# Tuning a nanobody against a GGDEF domain-containing protein

The target is a GGDEF domain-containing protein from Sulfolobaceae: MDGIKAGLLKLKEITQDVKVFRFEDQYTLVGIAKVGCRDKSKIVDAVLDEVYKHGDEFNLTILLLTRDSFEKIKDSLGEDITERVLAGSEEVL

The starting nanobody, numbered sequentially along its chain: QVQLQESGGGLVQAGGSLRLSCTVSGRLSDTSAVGWFRQAAGKGREFVAAMIWSIEETYHTDSVKGRFTISKDSAKNTMYLQMNSLKPEDTAVYYCAHAPFPNFQGRAEKYDNWGQGTQVTVSS

Predicted structure:
């Protein structure tokens, strides 16, 4: 989980409203931004680079969403594990 | 089962434009993504662009950003790839594909259904 935490912290450089969800073996990092977020692909690549410094063991998707888009999809993303990951207490066993 | 059918490929001069279509049928979930991959001769499938179907959130690979635009006509259940300022290196078979969960890192194995492909050839 060190890689997921690193990715989440990297995403916080763009917005303070970040979350990570888990569904089975899928992880989804979400940055919730105001409208007009540009250069999504560069941001996704930067976050992935940070995660992969810690190993390439995750099925990982990075999403940059408006609040409205997030509210439409959030219930389908699985379990919100954001606080456990930020606290460093998330165990993947 | 999601089914996909591409159309609109062809031969075009460098600098020209072409629009690909992908008709989507079947049941899609809230997290479904539909996207475009391309495969040049002798290479693997390369991610081009995708959208989260339900919310129309889009992503493009850097090499096509600003030149290609992905869009949807919901009434026709059809996704488009508008390709402008075409270059010879854009020559490939273009595939439409579905994933049950979004994947924009170019991992083709996360996409579970594929169209037949449509050839795009850009002459110099």
């Amino acid at each position: 989980m060190d890689g997921i935490k690193a990715g989440l912290l990297k995403l916080k450089e763009i917005t303070q409203d970040v979350k990570v969800f888990r569904f089975e073996d899928q992880y989804t990092l979400v940055g919730i931004a105001k409208v007009g977020c540009r250069d999504k692909s560069k941001i996704v690549d930067a976050v992935l680079d940070e995660v992969y410094k810690h190993g390439d063991e995750f099925n990982l998707t990075i999403l940059l969403l408006t609040r409205d888009s997030f509210e439409k999809i959030k219930d389908s993303l699985g379990e919100d594990i954001t606080e456990r990951v930020l606290a460093g207490s998330e165990e993947v066993l | 089962q999601v089914q996909l059918q591409e159309s609109g490929g062809g031969l075009v001069q460098a600098g020209g434009s072409l629009r690909l279509s992908c008709t989507v049928s079947g049941r899609l979930s809230d997290t479904s993504a539909v996207g475009w991959f391309r495969q040049a001769a002798g290479k693997g499938r390369e991610f081009v662009a995708a959208m989260i179907w339900s919310i129309e959130e889009t992503y493009h690979t850097d090499s096509v950003k600003g030149r290609f635009t992905i869009s949807k006509d919901s009434a026709k259940n059809t996704m488009y790839l508008q390709m402008n300022s075409l270059k010879p290196e854009d020559t490939a078979v273009y595939y439409c594909a579905h994933a049950p969960f979004p994947n924009f890192q170019g991992r083709a194995e996360k996409y579970d259904n594929w169209g037949q492909g449509t050839q795009v050839t850009v002459s110099s």

All structures and effects on binding described here come from computer prediction, not from laboratory tests.

## Step 1: p.Phe101Thr

In the binder's CDR3, Phe101 rests against target Gln26. Does p.Phe101Thr gain or lose affinity?

Result: It loses predicted affinity, so the starting design remains the parent sequence. Threonine only grazes Gln26, probably because it lacks the ring's reach.

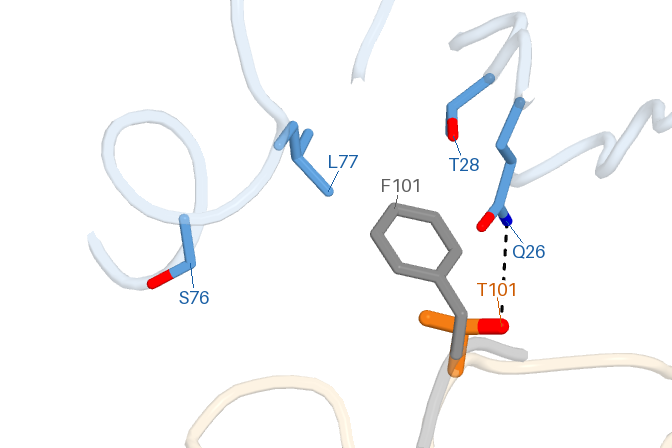
p.Phe101Thr near target Gln26, Thr28 and Leu77, with the old side chain gray, the new one orange and target residues blue. Each close-up shows one of several predicted models, with close polar atoms joined by dashes; only those that persist from model to model count as bonds in the text.

## Step 2: p.Ile52Asn

Binder Ile52, in CDR2, lies against Leu63 on a target strand. Is p.Ile52Asn worth making?

Result: Probably not; binding is predicted to fall sharply. No reliable pose emerges. A polar amide is likely a poor partner for the hydrophobic leucine.

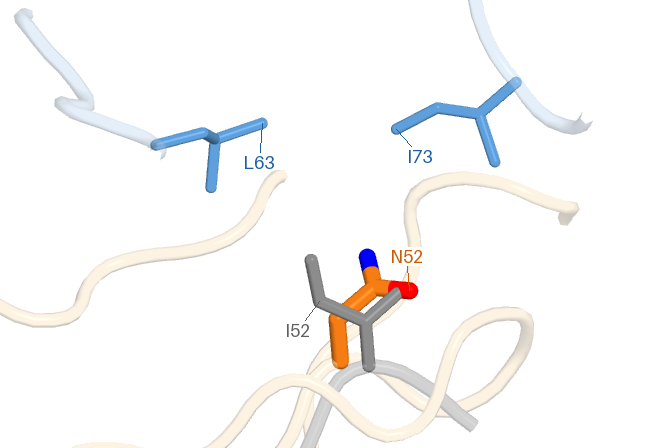
p.Ile52Asn beside target Leu63 and Ile73.

## Step 3: p.Thr58Trp

Binder Thr58, in CDR2, brushes target Lys40. Does p.Thr58Trp strengthen, weaken or preserve binding?

Result: It weakens binding, by this estimate. Tryptophan reaches target Cys37, but binder Tyr59 loses its hydrogen bond to the backbone of target Leu64. The bulky ring may displace its neighbor.

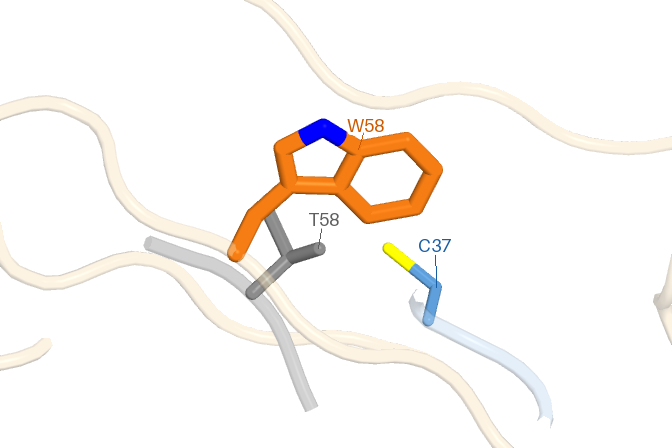
p.Thr58Trp beside target Cys37.

## Step 4: p.Glu56Gly

Binder Glu56, in CDR2, has no lasting contact with the target. Does p.Glu56Gly make the binder stickier?

Result: No, it is predicted to be about equally sticky, and the parent sequence stays. Glycine makes no contact either, so this side chain seems to matter little.

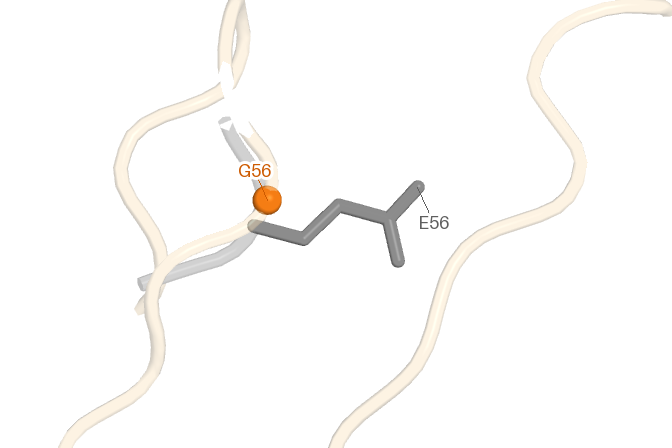
p.Glu56Gly, with no target residue close enough to draw.

## Step 5: p.Tyr59Arg, p.Asn103Thr and p.Lys110Ser

Binder Tyr59 (CDR2) meets target Lys40 and hydrogen-bonds to the Leu64 backbone. In CDR3, Asn103 skims target Leu60 and Thr61, and Lys110 hydrogen-bonds to target Asn59. Are these replacements together enhancing, neutral or detrimental?

Result: Detrimental, in the prediction. Arg59 forms a salt bridge with target Asp45, Thr103 grazes Thr61, and Ser110 loses touch. The bridge may not repay the lost hydrogen bonds, though no single replacement can be blamed.

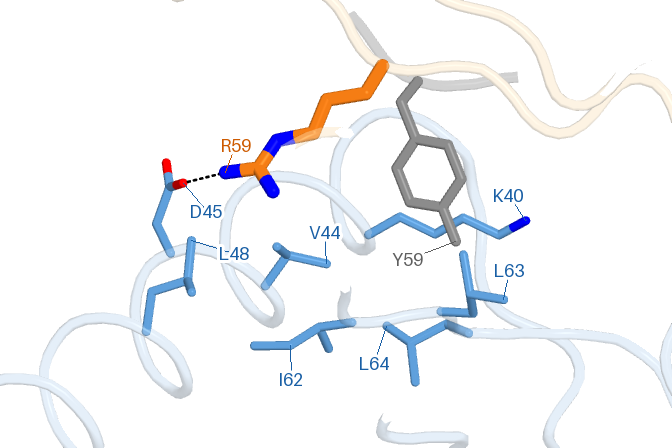
p.Tyr59Arg near target Lys40, Asp45 and Leu64.

## Step 6: p.Thr31Phe, p.Thr58Pro and p.Tyr59Glu

Binder Thr31 (CDR1) sits against target Ile73 and Ser76, while Thr58 and Tyr59 lie by target Lys40. Does this variant gain or lose affinity?

Result: It loses a great deal of predicted affinity. The model finds no convincing placement. Crowding by phenylalanine, backbone strain from proline or loss of the tyrosine ring could each contribute.

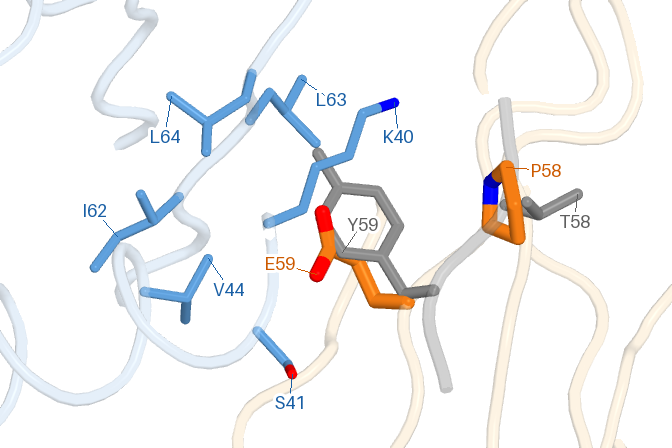
p.Tyr59Glu and p.Thr58Pro near target Lys40, Val44 and Leu64.

## Step 7: p.Asp30Thr, p.Pro102Glu and p.Phe104Tyr

Binder Asp30 (CDR1) hydrogen-bonds to target Ser76. In CDR3, Pro102 touches target Leu63 and makes a backbone hydrogen bond to Thr61, while Phe104 skims target Ile62 and Leu63. Is this set worth trying?

Result: Probably not; a steep fall in binding is predicted. The binder shifts, and Tyr104 finds target Lys40, Val44 and Leu64. However, Glu102 lacks the bond to Thr61, and binder Ile52 leaves Leu63. The new contacts apparently cannot make up for the old.

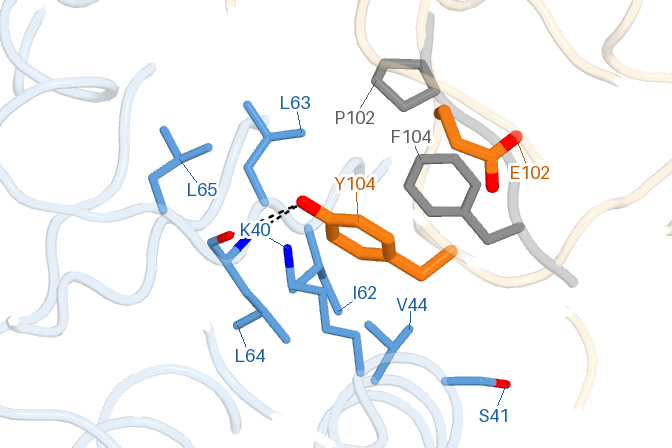
p.Phe104Tyr and p.Pro102Glu near target Lys40, Val44 and Leu63, with the old binder laid onto the new pose.

## Step 8: p.Phe104Leu

Binder Phe104 has only glancing contact with target Ile62 and Leu63. Does p.Phe104Leu strengthen, weaken or preserve binding?

Result: It strengthens binding, by this estimate, and the variant becomes the parent sequence. Leu104 nestles against target Thr61 and Leu63 and makes a backbone hydrogen bond to Thr61. The smaller side chain probably lets CDR3 settle closer to the strand. Binder Ile55 also gains target Leu65 and Ser69, and Tyr59 switches its hydrogen bond to target Asp45.

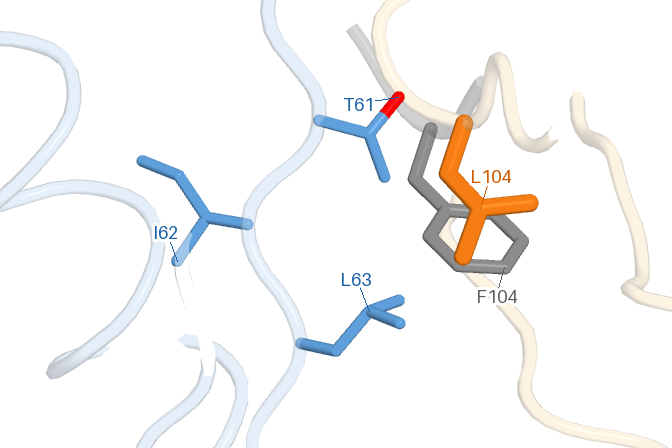
p.Phe104Leu beside target Thr61, Ile62 and Leu63.

## Step 9: p.Arg107Trp

Binder Arg107, in CDR3, hydrogen-bonds to the backbone of target Asp56. Does p.Arg107Trp make the binder stickier?

Result: No, it is predicted to be less sticky. Tryptophan just brushes target Tyr52, and binder Leu104 no longer lies snugly against Thr61. Its bulk may unsettle the loop.

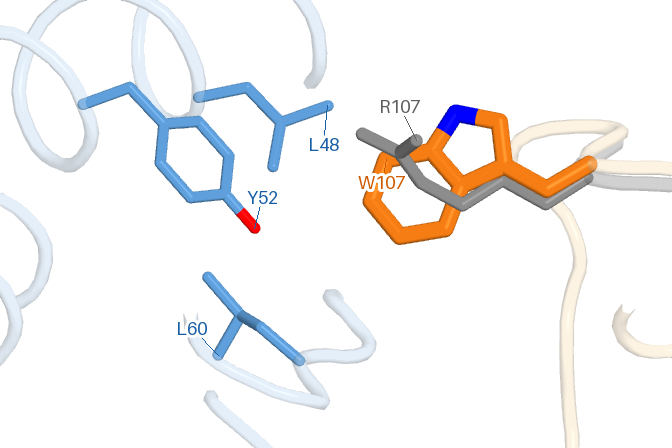
p.Arg107Trp near target Leu48, Tyr52 and Leu60, with the old binder laid onto the new pose.

## Step 10: p.Ile55Thr

Binder Ile55, in CDR2, fits among target Leu65 and the helix residues Ser69, Lys72 and Ile73. Is p.Ile55Thr enhancing, neutral or detrimental?

Result: Strongly detrimental, in the prediction. Threonine keeps Ser69 and Lys72 but loses the hydrophobic Leu65 and Ile73, and CDR3 loosens from target Thr61. This spot seems to need a larger nonpolar side chain.

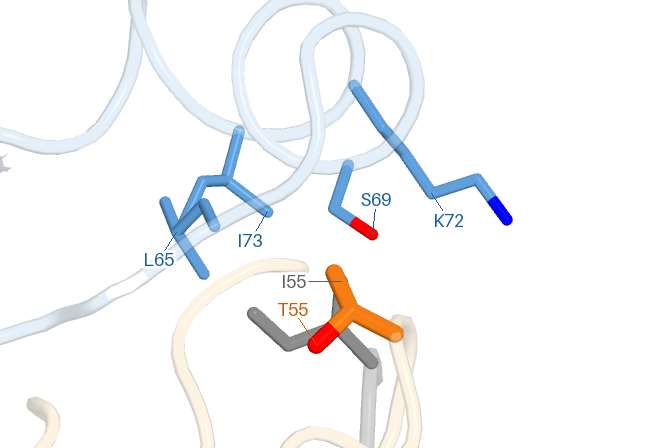
p.Ile55Thr among target Leu65, Ser69, Lys72 and Ile73.

## Step 11: p.Phe101Tyr

Binder Phe101 now touches target Phe23, Gln26 and Leu77. Does p.Phe101Tyr gain or lose affinity?

Result: It gains predicted affinity and joins p.Phe104Leu in the parent sequence. Tyrosine keeps the ring's contacts and adds hydrogen bonds to target Thr28 and the Leu77 backbone. Its hydroxyl likely satisfies polar groups that phenylalanine cannot.

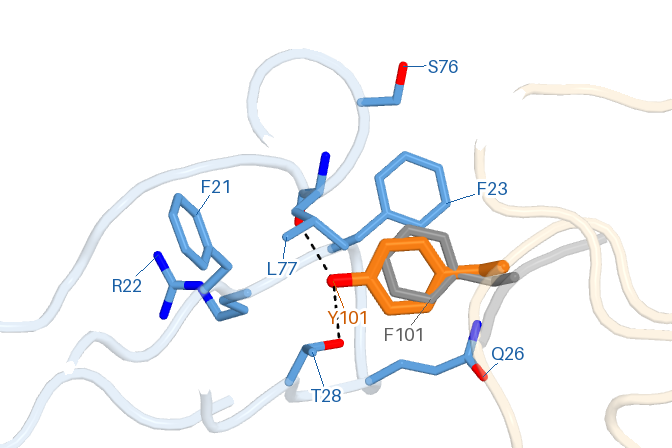
p.Phe101Tyr among target Phe23, Gln26, Thr28 and Leu77.

## Step 12: p.Ser54Gly

Binder Ser54, in CDR2, lightly touches target Lys72 and Ile73. Is p.Ser54Gly worth making?

Result: Probably not; binding is predicted to drop markedly. Gly54 makes a backbone hydrogen bond to Lys72, but binder Tyr101 loses its bonds to target Thr28 and Leu77. A more flexible CDR2 might change how the binder sits, though the local contacts do not explain the loss.

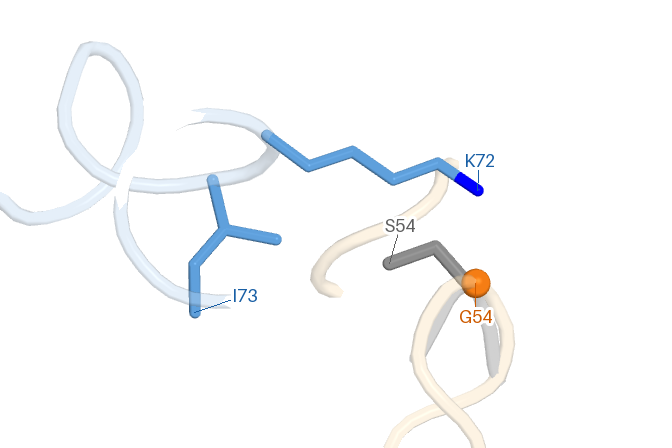
p.Ser54Gly beside target Lys72 and Ile73.

## Step 13: p.Glu57Asp, p.Tyr101Phe and p.Leu104Phe

Binder Glu57 (CDR2) forms a salt bridge with target Lys40 and touches Leu65. Tyr101 bonds to target Thr28 and Leu77, and Leu104 to Thr61. Do these replacements strengthen, weaken or preserve binding?

Result: They weaken it greatly, by this estimate. Asp57 keeps the bridge, but the pose moves and the hydrogen bonds from 101 and 104 vanish. Undoing both earlier gains plausibly explains much of this; aspartate's share is unknown.

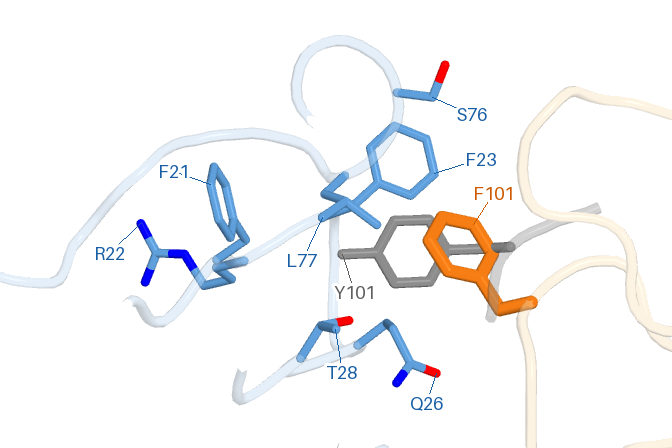
p.Tyr101Phe near target Phe23, Gln26, Thr28 and Leu77.

## Step 14: p.Ile52Thr, p.Ser54Arg and p.Glu57Leu

Binder Ile52 touches target Leu63, Ser54 skims Lys72 and Ile73, and Glu57 pairs with Lys40. Does this combination make the binder stickier?

Result: No, it is predicted to be far less sticky. No dependable complex forms. A smaller, polar residue at 52, a positive charge near Lys72 and the removal of Lys40's acidic partner are all possible causes.

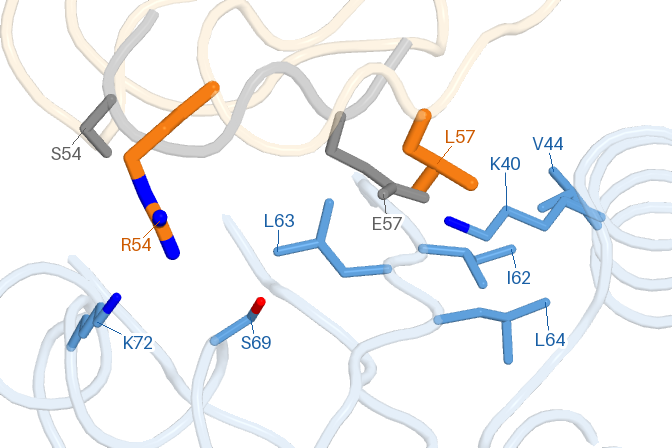
p.Glu57Leu and p.Ser54Arg near target Lys40, Leu63 and Lys72.

## Step 15: p.Ile55Asp

Binder Ile55 still lies among target Leu65, Ser69, Lys72 and Ile73. Is p.Ile55Asp enhancing, neutral or detrimental?

Result: Severely detrimental, in the prediction. The binder cannot be placed with confidence. Despite nearby Lys72, burying a charge against leucine and isoleucine is probably costly, in keeping with step 10.

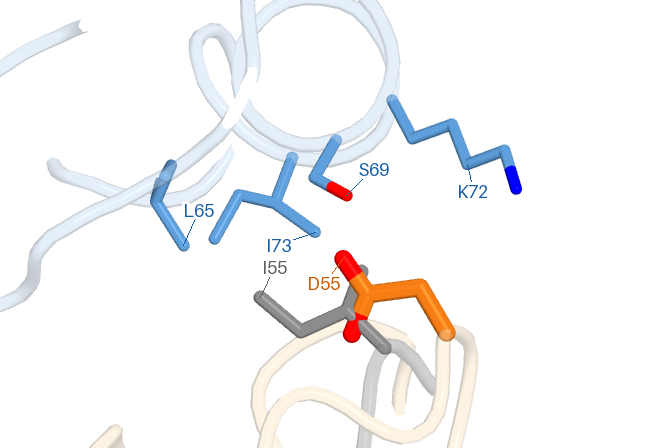
p.Ile55Asp among target Leu65, Ser69, Lys72 and Ile73.

## Step 16: p.Asp30Trp, p.Glu57Tyr and p.Arg107Trp

Binder Asp30 now only grazes target Lys72, Ile73 and Ser76, and Glu57 pairs with target Lys40. Arg107 forms a salt bridge with target Asp56 and hydrogen bonds to Asn59 and the Phe58 backbone. Does this variant gain or lose affinity?

Result: It loses much of its predicted affinity. Trp30 stays peripheral, Tyr57 spreads over target Leu63 to Leu65, and Trp107 touches target Glu57. Both salt bridges go, and binder Ile55 slips off target Leu65 and Ser69, suggesting that the rings disturb the fit.

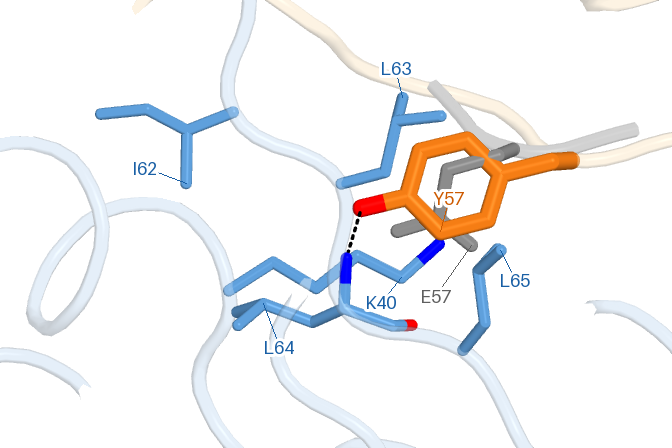
p.Glu57Tyr near target Lys40, Leu63, Leu64 and Leu65.

## Step 17: p.Asp30Met, p.Ser54Met and p.Tyr101Ser

Binder Asp30 and Ser54 skim the target helix around Lys72, while Tyr101 sits among target Phe23, Gln26, Thr28 and Leu77. Are these replacements worthwhile?

Result: Probably not; a large fall in binding is predicted. Met30 lies against target Ile73 and Ser76, Met54 makes no lasting contact, and Ser101 hardly reaches Gln26. Losing the ring is a likely contributor, as in step 1.

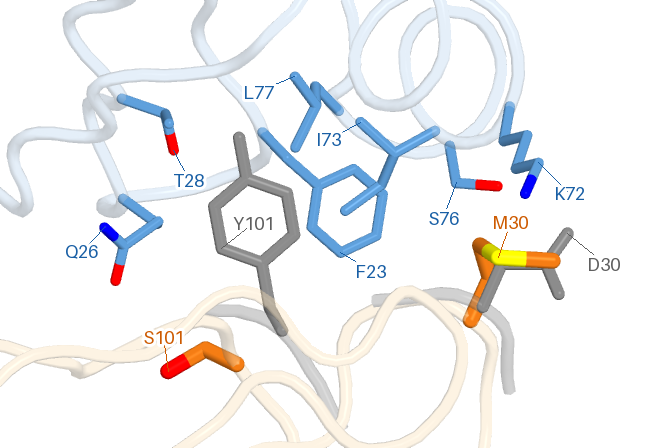
p.Tyr101Ser and p.Asp30Met near target Gln26, Thr28, Ile73 and Ser76.

## Step 18: p.Asp30Arg

Binder Asp30 sits loosely beside target Lys72, Ile73 and Ser76. Does p.Asp30Arg strengthen, weaken or preserve binding?

Result: It roughly preserves binding, by this estimate, and is not carried forward. Arginine hydrogen-bonds to the Lys72 backbone, but such a bond at the rim may add little where water competes.

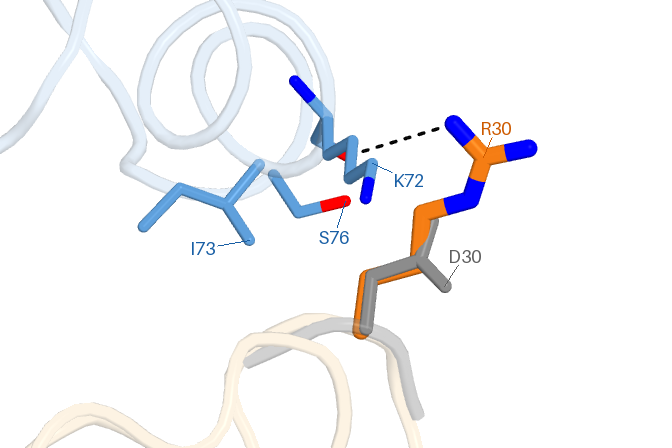
p.Asp30Arg beside target Lys72, Ile73 and Ser76.

## Step 19: p.Asp30Arg, p.Ala33Thr and p.Arg107Ser

Binder Asp30 grazes the target helix, Ala33 (CDR1) has no persistent contact, and Arg107 engages target Asp56, Phe58 and Asn59. Does this combination make the binder stickier?

Result: Yes, it is predicted to be stickier, and it becomes the parent sequence. Arg30 only skims the helix, Thr33 stays clear of the target, and Ser107 just brushes Asn59. The contacts do not explain the gain. Since p.Asp30Arg alone is neutral, the other replacements probably matter, but neither is tested separately.

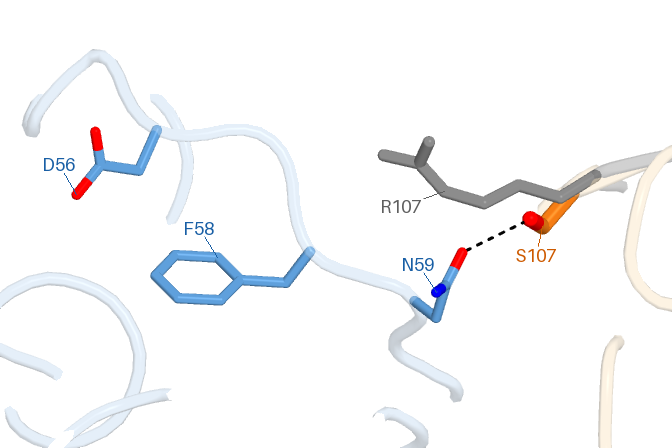
p.Arg107Ser near target Asp56, Phe58 and Asn59.

## The resulting design

The best design carries p.Asp30Arg, p.Ala33Thr, p.Phe101Tyr, p.Phe104Leu and p.Arg107Ser. It is predicted to bind far better than the start, with a confidently modelled interface.

Its sequence: QVQLQESGGGLVQAGGSLRLSCTVSGRLSRTSTVGWFRQAAGKGREFVAAMIWSIEETYHTDSVKGRFTISKDSAKNTMYLQMNSLKPEDTAVYYCAHAPYPNLQGSAEKYDNWGQGTQVTVSS

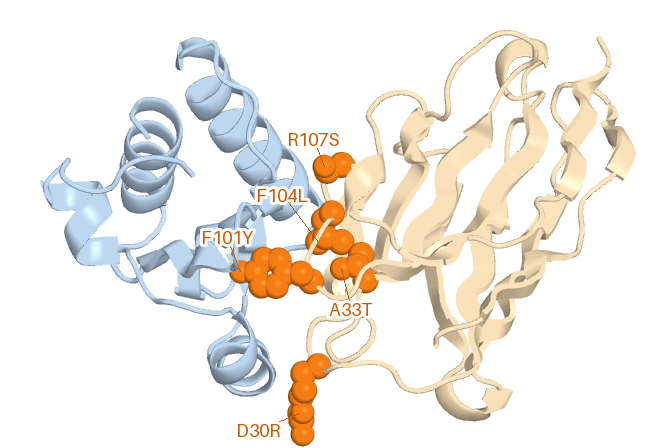
The whole final complex, with the target pale blue, the binder pale orange and side chains that differ from the start as orange spheres.

## What this target wants from a binder

The predictions favor hydrophobic side chains in CDR2: Ile52 against target Leu63, and Ile55 between target Leu65 and Ile73. In CDR3 they favor Tyr101, whose ring meets target Phe23 and whose hydroxyl can bond to Thr28 and Leu77. They also prefer leucine to phenylalanine at 104, where the backbone of binder residues 102 to 104 hydrogen-bonds to target Thr61.

The best design also keeps binder Glu57 paired with target Lys40, Tyr59 with Asp45, and Lys110 with Asp25, although these positions are changed only in combinations. Binder positions 30 and 56 look more tolerant, and 107 can be small, at least alongside Arg30 and Thr33.

The predictions disfavor polar or charged residues at binder positions 52 and 55, small ones at 101, glycine at 54, and tryptophan at 58 or 107. A new contact seldom appears to pay when it loosens the hold on the target's Thr61 to Leu65 strand.